Engineer: The surface our binder covers is mostly helical, with charged and nonpolar side chains from near the start of the target chain and a tryptophan and several leucines from near its end. The target is a CARD domain-containing protein from the Microgenomates group, possibly one domain of it.

Target sequence: MTDKAKAKAIVTLENLRLVESEIFRVASRHGVKSVDELDNLITKGKLSEDKVGEDLFRLDHLISEKDRLEKELKKLSVKKSYAWKSLQDLL

The starting design, a 93-residue minibinder: SLSPEEELAEFVKLFSKVLDTMDALIDKIFEDAKAEILKLKAAGAPKAEAQAVFDANKARSDKLIEQFIDILIKVRGDTEKLEKAYNELVAQQ

Folding the sequences together gives this model.
């Protein structure tokens, strides 16, 4: 793994940690574990939409960002290709 | 109790350790495969035999990378779970 790729991986993992920490904080403010749970409480009239509507949108955005960062990390599974290509050429 | 800055530094240390170990294990798989292939070539073994060693070890390398990345994604927010899963995967190697 190159130094640049390792640094990118560590930054991505740190960003995932921060995003998940913020997801937990926003969801915990309303006693829920997911955006679906929060949306259900609003739909059932148990929480004021005015007070939680911004958090619903923020939580949805944070979950999208989490998914993007996870996909970025999975791209690391293609590393080491140069070394294997060189070894293949020796066969 | 650790400050937020100290928690971040410990988390970065753990991620760096996991990535360094993954890199070292992948390098070992590669170097062992290369050594075996060079021995087979020096002995005049059929090309298909060297290709089989290449294919098996490349597949093992790719699978190990996927396992490490999956652990990092699934448990990165919980340092105890990350360290446990990391230790278990390393012990299997």
């Amino acid at each position: 793994m190159t130094d640049k790729a390792k640094a990118k991986a560590i930054v991505t993992l740190e960003n995932l940690r921060l995003v998940e920490s913020e997801i937990f904080r926003v969801a915990s403010r309303h006693g829920v574990k997911s955006v679906d749970e929060l949306d259900n409480l609003i739909t059932k009239g148990k929480l004021s939409e005015d007070k939680v509507g911004e958090d619903l949108f923020r939580l949805d955005h944070l979950i999208s960002e989490k998914d993007r960062l996870e996909k970025e990390l999975k791209k690391l599974s293609v590393k080491k290709s140069y070394a294997w290509k060189s070894l293949q050429d020796l066969l | 109790s650790l400050s937020p800055e100290e928690e971040l530094a410990e988390f970065v240390k753990l991620f760096s350790k996991v990535l360094d170990t993954m890199d070292a294990l992948i390098d070992k798989i590669f170097e062992d495969a290369k050594a075996e292939i060079l021995k087979l070539k020096a002995a005049g073994a059929p090309k298909a035999e060297a290709q089989a060693v290449f294919d098996a070890n490349k597949a093992r390398s790719d699978k190990l990378i996927e396992q490490f990345i999956d652990i990092l994604i699934k448990v990165r927010g919980d340092t105890e779970k990350l360290e446990k899963a990391y230790n278990e995967l390393v012990a299997q190697q």

Analyst: Two binder helices lie along that surface, and many of their side chains gather around the target's Trp84. All structures and binding effects here are predicted from modelled interfaces, not measured. Each variant is compared with the working design, the best so far.

Engineer: The first variant puts tyrosine in place of Ala50 and isoleucine in place of Lys58, both in the binder's second helix. Ala50 grazes target Leu91, and Lys58 rests on target Trp84. Would this strengthen the grip?

Analyst: No, predicted binding stays roughly where it was. The tyrosine reaches Leu91 and the isoleucine stays on Trp84, but binder Gln51 loses Leu91, so one contact may simply substitute for another. We keep the starting design.

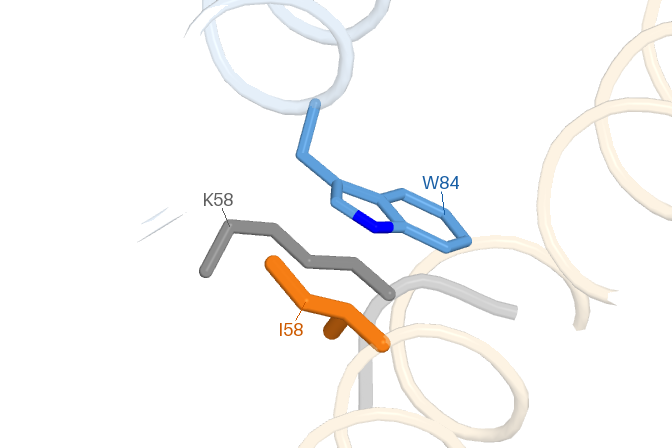
Isoleucine in place of Lys58 beside target Trp84, with the old side chain gray, the new one orange and the target blue. These views use one predicted model apiece and draw its polar contacts as dashes; a bond that most other predictions lack is treated as absent in the text.

Engineer: Ile37, in the binder's first helix, lies against target Leu87 and Leu91. True or false: valine in its place would outperform the working design.

Analyst: False, the two are predicted to tie. Valine is one carbon smaller but still meets both leucines, which probably explains the tolerance. Isoleucine stays.

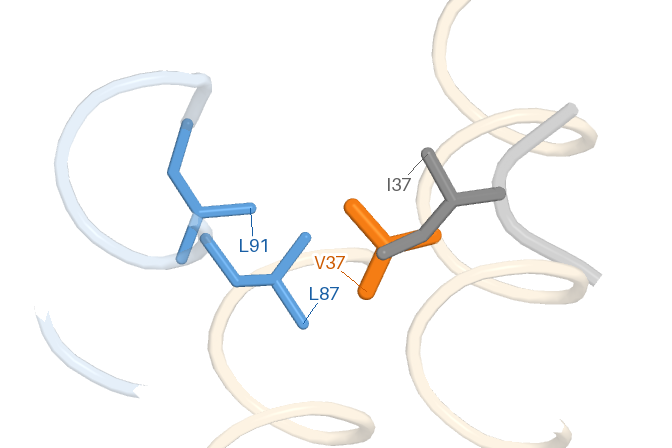
Valine in place of Ile37, with target Leu87 and Leu91.

Engineer: Could you say whether lysine in place of both Glu31 and Gln67 is favourable? They sit in the binder's first and second helices, and neither has a steady target contact.

Analyst: Neutral in the prediction, so neither is kept. The lysines find no steady partner either, and their charges probably matter little to the interface.

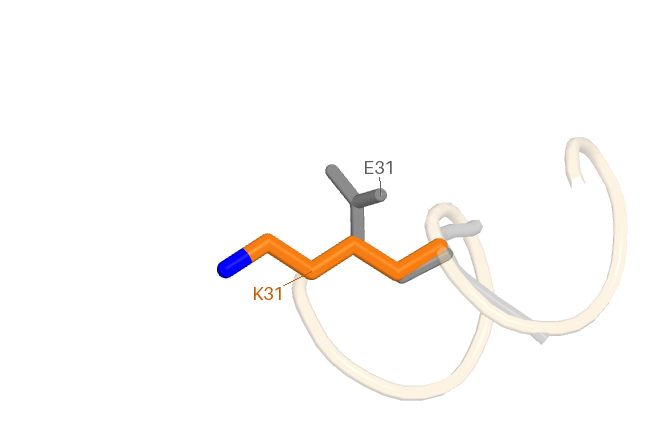
Lysine in place of Glu31, with no target residue near enough to draw.

Engineer: Binder Asn57 and Lys58 both touch target Trp84 from the second helix. Would isoleucine in place of Asn57 and methionine in place of Lys58 tighten the grip?

Analyst: No, the predicted grip weakens. The variant cannot be placed reliably on the target, so there are no contacts to explain the loss or single out either replacement.

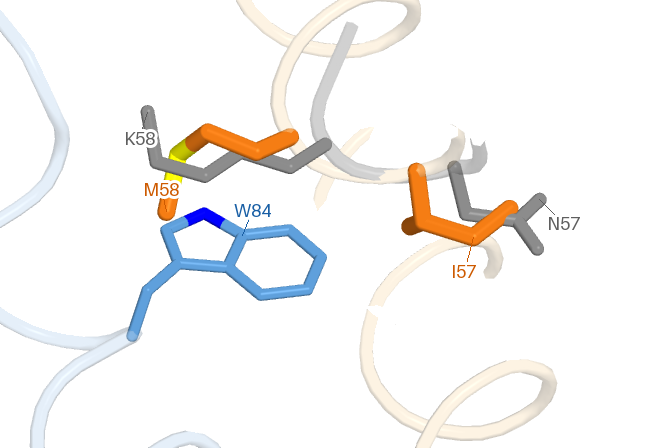
Methionine in place of Lys58 and isoleucine in place of Asn57, with target Trp84.

Engineer: True or false: alanine alone in place of Lys58, that same neighbour of target Trp84, would beat the working design.

Analyst: False, a tie is expected. Alanine still touches Trp84, suggesting that the long lysine is dispensable. Binder Ile26 and Asp27 lose their contacts with target Lys80, including a salt bridge, at no evident net cost.

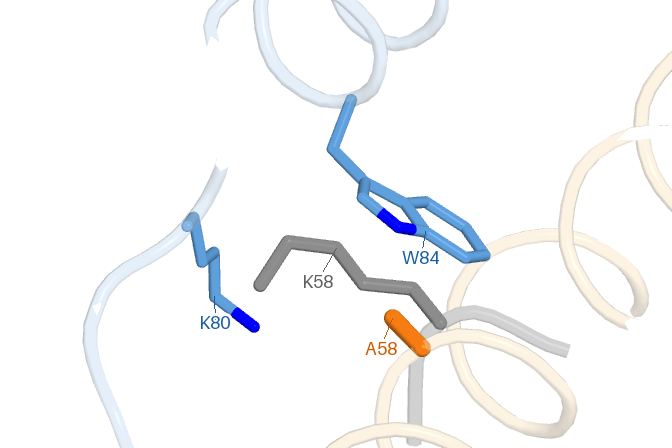
Alanine in place of Lys58, with target Lys80 and Trp84.

Engineer: Next come glutamine in place of Phe15 and histidine in place of Phe54. From the first helix, Phe15 touches target Leu13; from the second, Phe54 touches target Trp84, Leu87, Gln88 and Leu91. Is that favourable?

Analyst: Yes, it is predicted to be favourable, and both enter the working design. Histidine keeps all four contacts and adds a hydrogen bond to the Trp84 backbone, which a phenylalanine ring cannot make. Glutamine only brushes target Ile10 and Leu13, and binder Leu8 leaves target Glu14. The hydrogen bond may help, but neither replacement appears alone, so the credit cannot be divided.

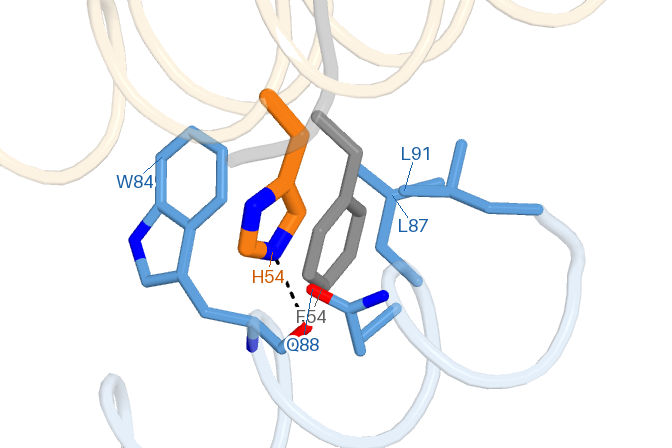
Histidine in place of Phe54, with target Trp84, Leu87, Gln88 and Leu91.

Engineer: Would proline in place of Phe30 and valine in place of Leu72 strengthen binding? Phe30, in the first helix, contacts target Lys80, Ala83, Trp84 and Leu87. Leu72, in the second, meets target Leu13.

Analyst: No, predicted binding is far weaker. Proline retains only Ala83 and Trp84, while valine still meets Leu13. Binder Lys34 gains target Leu90, but binder Val12 and Leu19 lose their hold around target Lys6 and Ile10. Proline removes a broad aromatic surface and may distort the helix, though the shorter valine could contribute too.

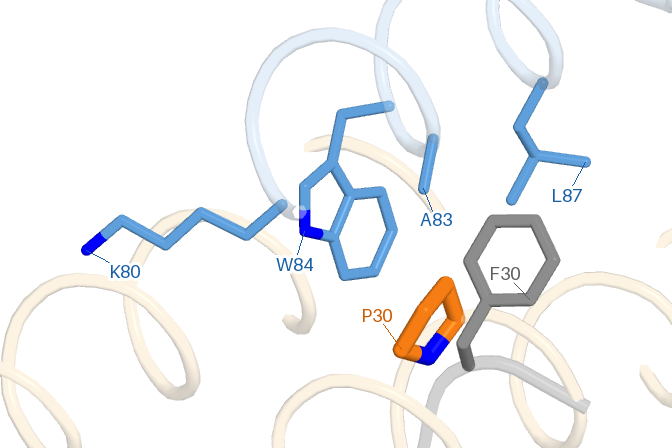
Proline in place of Phe30, with target Lys80, Ala83, Trp84 and Leu87.

Engineer: True or false: valine in place of Ala50, which hardly reaches target Leu91, would outperform the working design.

Analyst: False, they tie in the prediction. Valine settles against Leu91, and binder His54 gains a hydrogen bond to target Gln88. However, binder Lys47 and Gln51 lose Leu91, and binder Val12 loses target Ile10. The gains and losses seem to cancel.

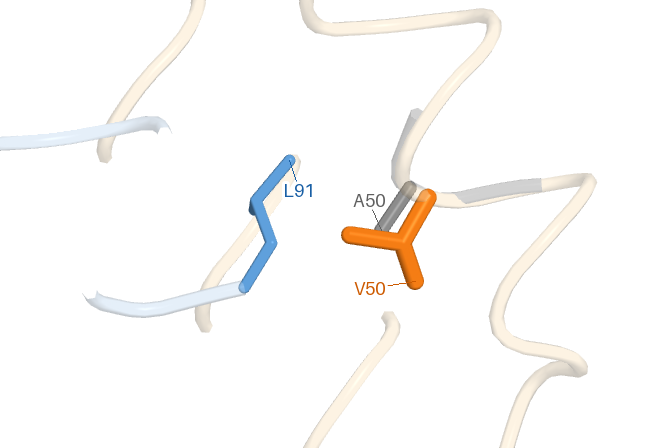
Valine in place of Ala50, with target Leu91.

Engineer: Is tyrosine in place of Ala50 favourable together with isoleucine in place of Leu72? The alanine skims target Leu91, and the leucine rests on target Leu13.

Analyst: No, it is predicted to be strongly unfavourable. The new side chains contact those same leucines. Binder Leu8 and Phe11 gain target Arg17, and binder His54 bonds to target Gln88, but binder Val12 and Leu19 again lose their contacts around target Lys6 and Ile10. Tyrosine was tolerated in an earlier pairing, so suspicion falls on position 72. Both isoleucine and valine branch next to the backbone and may fit poorly there.

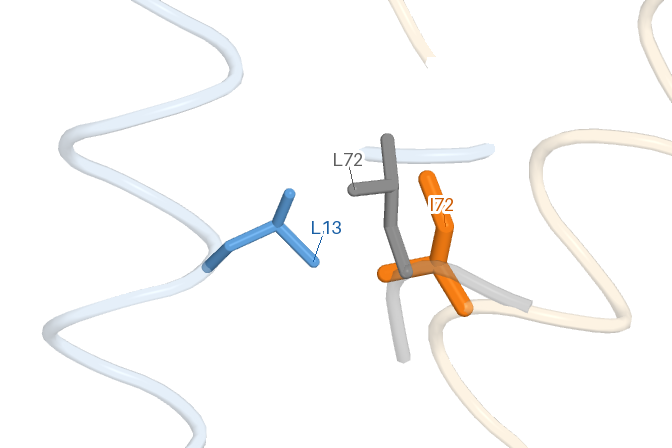
Isoleucine in place of Leu72, with target Leu13.

Engineer: In the binder's first helix, Asp23 touches target Met1 and hydrogen-bonds to its backbone, while Ala33 touches target Trp84. Would methionine in place of Asp23 and isoleucine in place of Ala33 improve the grip?

Analyst: No, the modelled grip weakens. Both keep their neighbours, but the hydrogen bond disappears and binder Leu19 leaves target Lys6 and Ile10. Those losses, or crowding beside Trp84, could be responsible.

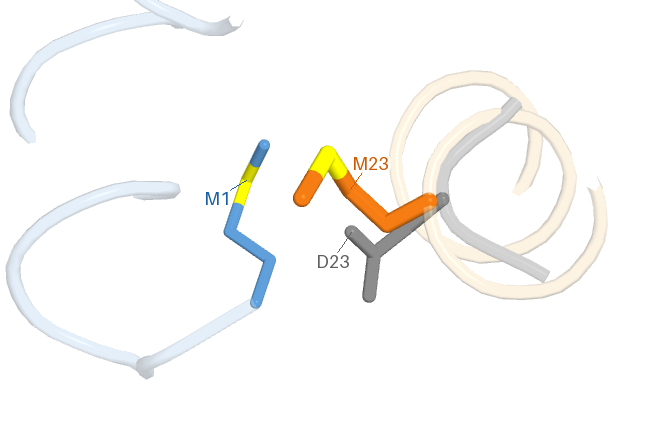
Methionine in place of Asp23, with target Met1.

Engineer: Binder Ile37 lies on target Leu87 and Leu91, and binder Asn57 on target Trp84. True or false: arginine in place of Ile37 with methionine in place of Asn57 would do better.

Analyst: False, it is expected to do far worse. Those contacts persist, but binder Ala33 loses Trp84, and binder Lys47 and Gln51 lose Leu91. A charge probably suits the two leucines poorly. Still, both variants that replace Asn57 fall behind, so that position may share the blame.

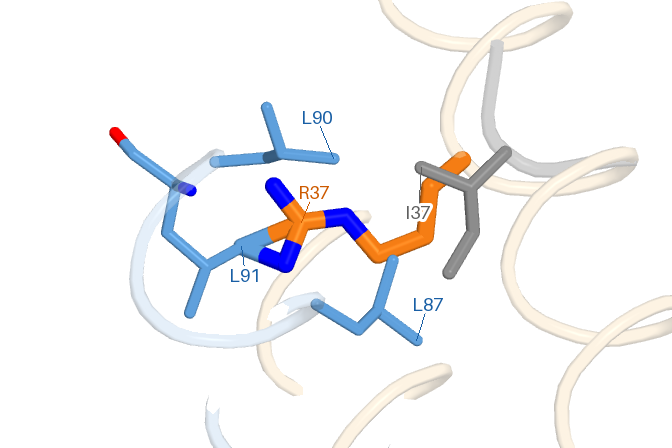
Arginine in place of Ile37, with target Leu87, Leu90 and Leu91.

Engineer: Could you say whether leucine in place of Met22 with methionine in place of Ile69 is favourable? Met22 grazes target Met1 from the first helix, and Ile69 meets target Leu73 from the second.

Analyst: Unfavourable, by prediction. Neither new side chain holds a steady target contact. Losing the nonpolar contact with Leu73 is a plausible cause, although it is not isolated.

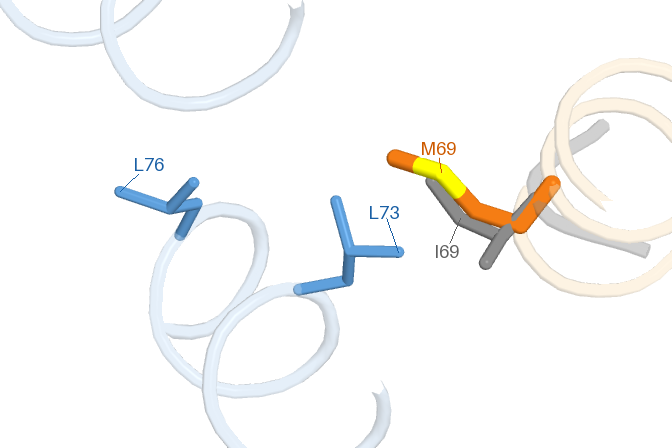
Methionine in place of Ile69, with target Leu73 and Leu76.

Engineer: Arg76, in a binder loop, lies against target Glu20 and forms a salt bridge with it. Would proline in its place strengthen binding?

Analyst: No, computed binding stays about level, so the working design is unchanged. Proline touches target Arg17 instead, and binder Leu19 loses target Ile10. The new contact may offset the lost bridge, and loops generally accommodate proline more readily than helices do.

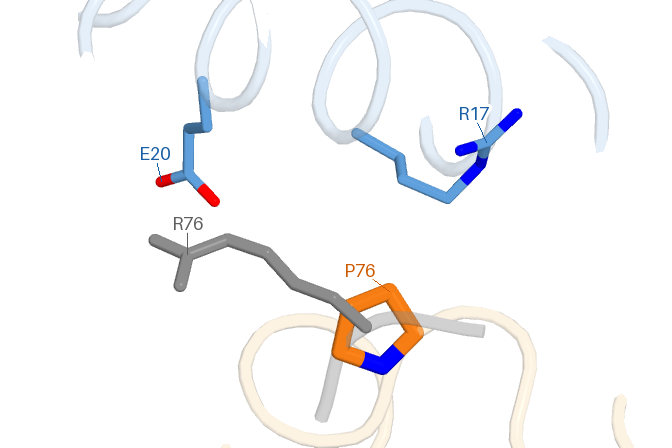
Proline in place of Arg76, with target Arg17 and Glu20.

Engineer: Take glutamate in place of Ile26 and isoleucine in place of His54. Ile26 touches target Lys80 from the first helix, and His54 has its hydrogen bond and four contacts around target Trp84. True or false: this would outperform the working design.

Analyst: False, the prediction is a tie. Glutamate touches Lys80 without forming a salt bridge, and isoleucine keeps only target Gln88 and Leu91. That leucine gains binder Ala50 and loses binder Ile37. Apparently the histidine's hydrogen bond is not essential, unless the glutamate compensates.

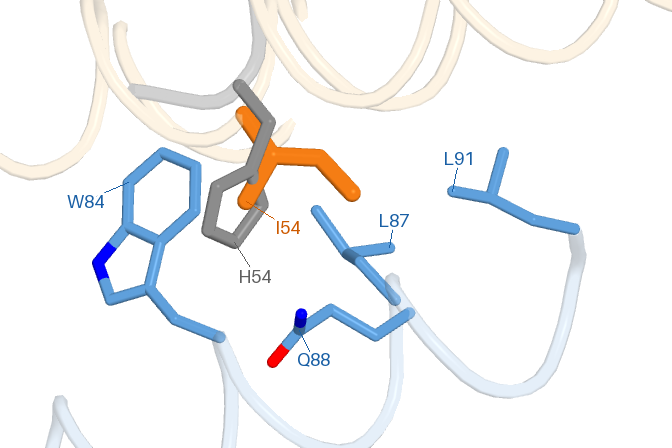
Isoleucine in place of His54, with target Trp84, Leu87, Gln88 and Leu91.

Engineer: Is tryptophan in place of Asp23 with methionine in place of His54 favourable? The old residues hydrogen-bond to the target backbone at Met1 and Trp84, respectively.

Analyst: It is predicted to be neutral. Both bonds go, but tryptophan covers target Met1 and Lys80, and methionine meets target Trp84, Leu87 and Gln88. Binder Asp20 gains packing against target Lys6, while binder Ile37 loses target Leu91. Added packing may make up for the missing bonds.

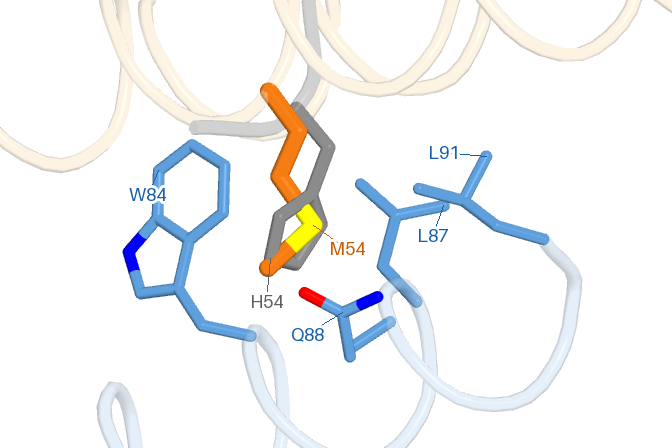
Methionine in place of His54, with target Trp84, Leu87, Gln88 and Leu91.

Engineer: Phe11, in the binder's first helix, touches target Arg17 in the starting design but has no steady partner in the working design. Would arginine in its place strengthen the grip?

Analyst: Yes, it strengthens predicted binding and is carried forward. Arginine forms a salt bridge with target Glu14 and lies against Arg17, while binder Ile69 gains target Lys74. The bridge probably outweighs any repulsion between the two nearby arginines.

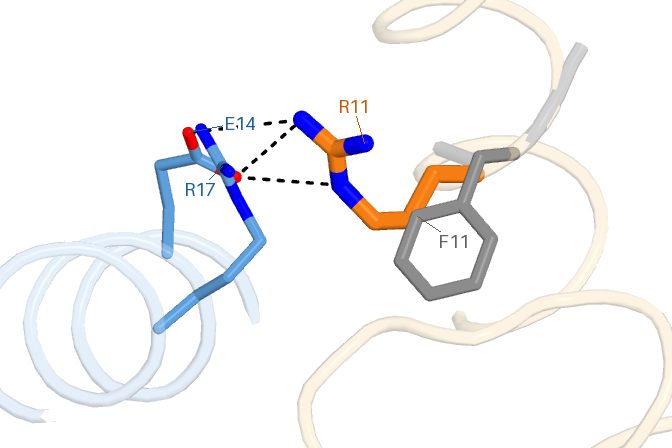
Arginine in place of Phe11, with target Glu14 and Arg17.

Engineer: In the binder loop, Val75 has no steady target contact and Arg76 pairs with target Glu20. True or false: tyrosine in place of Val75 with proline in place of Arg76 would outperform the working design.

Analyst: True, it is predicted to bind better, and both are kept. Proline rests on target Leu16 and Arg17, while tyrosine has no steady contact. Binder Ile73 gains target Lys74, and binder Ile65 loses target Lys80. Proline alone only ties in the earlier background, so the gain may depend on the tyrosine or on binder Arg11. The contacts do not settle which.

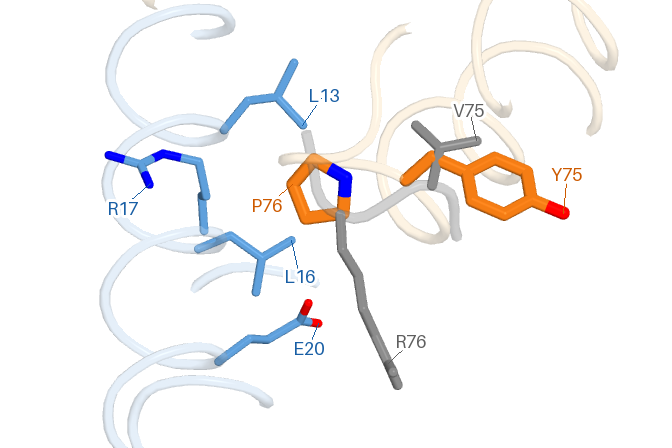
Proline in place of Arg76 and tyrosine in place of Val75, with target Leu13, Leu16, Arg17 and Glu20.

Engineer: Which design comes out best overall?

Analyst: The one carrying Arg11, Gln15, His54, Tyr75 and Pro76. It is predicted to bind far better than the start, with a confidently modelled interface.

Its sequence: SLSPEEELAERVKLQSKVLDTMDALIDKIFEDAKAEILKLKAAGAPKAEAQAVHDANKARSDKLIEQFIDILIKYPGDTEKLEKAYNELVAQQ

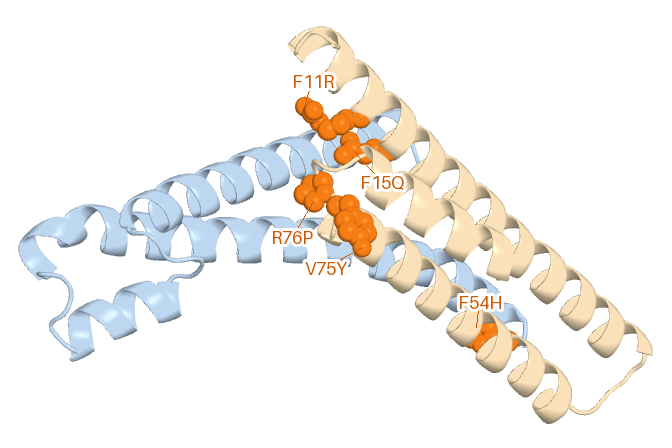
The whole final complex, with the target pale blue, the binder pale orange and side chains that differ from the start as orange spheres.

Engineer: What does this target want from a binder?

Analyst: The predictions favour nonpolar cover over target Trp84, Leu87 and Leu91, with an aromatic residue at binder position 30 and isoleucine or valine at 37. Histidine at 54 adds a hydrogen bond, though nonpolar alternatives tie in paired variants. Further along, they favour keeping binder Ile69 against target Leu73 and binder Leu72 against target Leu13, which binder Gln15 also meets. Target Glu14 suits an arginine at binder position 11, and target Leu16 and Arg17 suit the binder's Pro76, accompanied by Tyr75.

They argue against proline at binder position 30, a charge at 37, branching next to the backbone at 72, and possibly extra bulk at 33 or a nonpolar residue at 57. Each of those warnings comes from paired replacements. Enlarging position 50 or adding lysines away from the interface brings no predicted gain.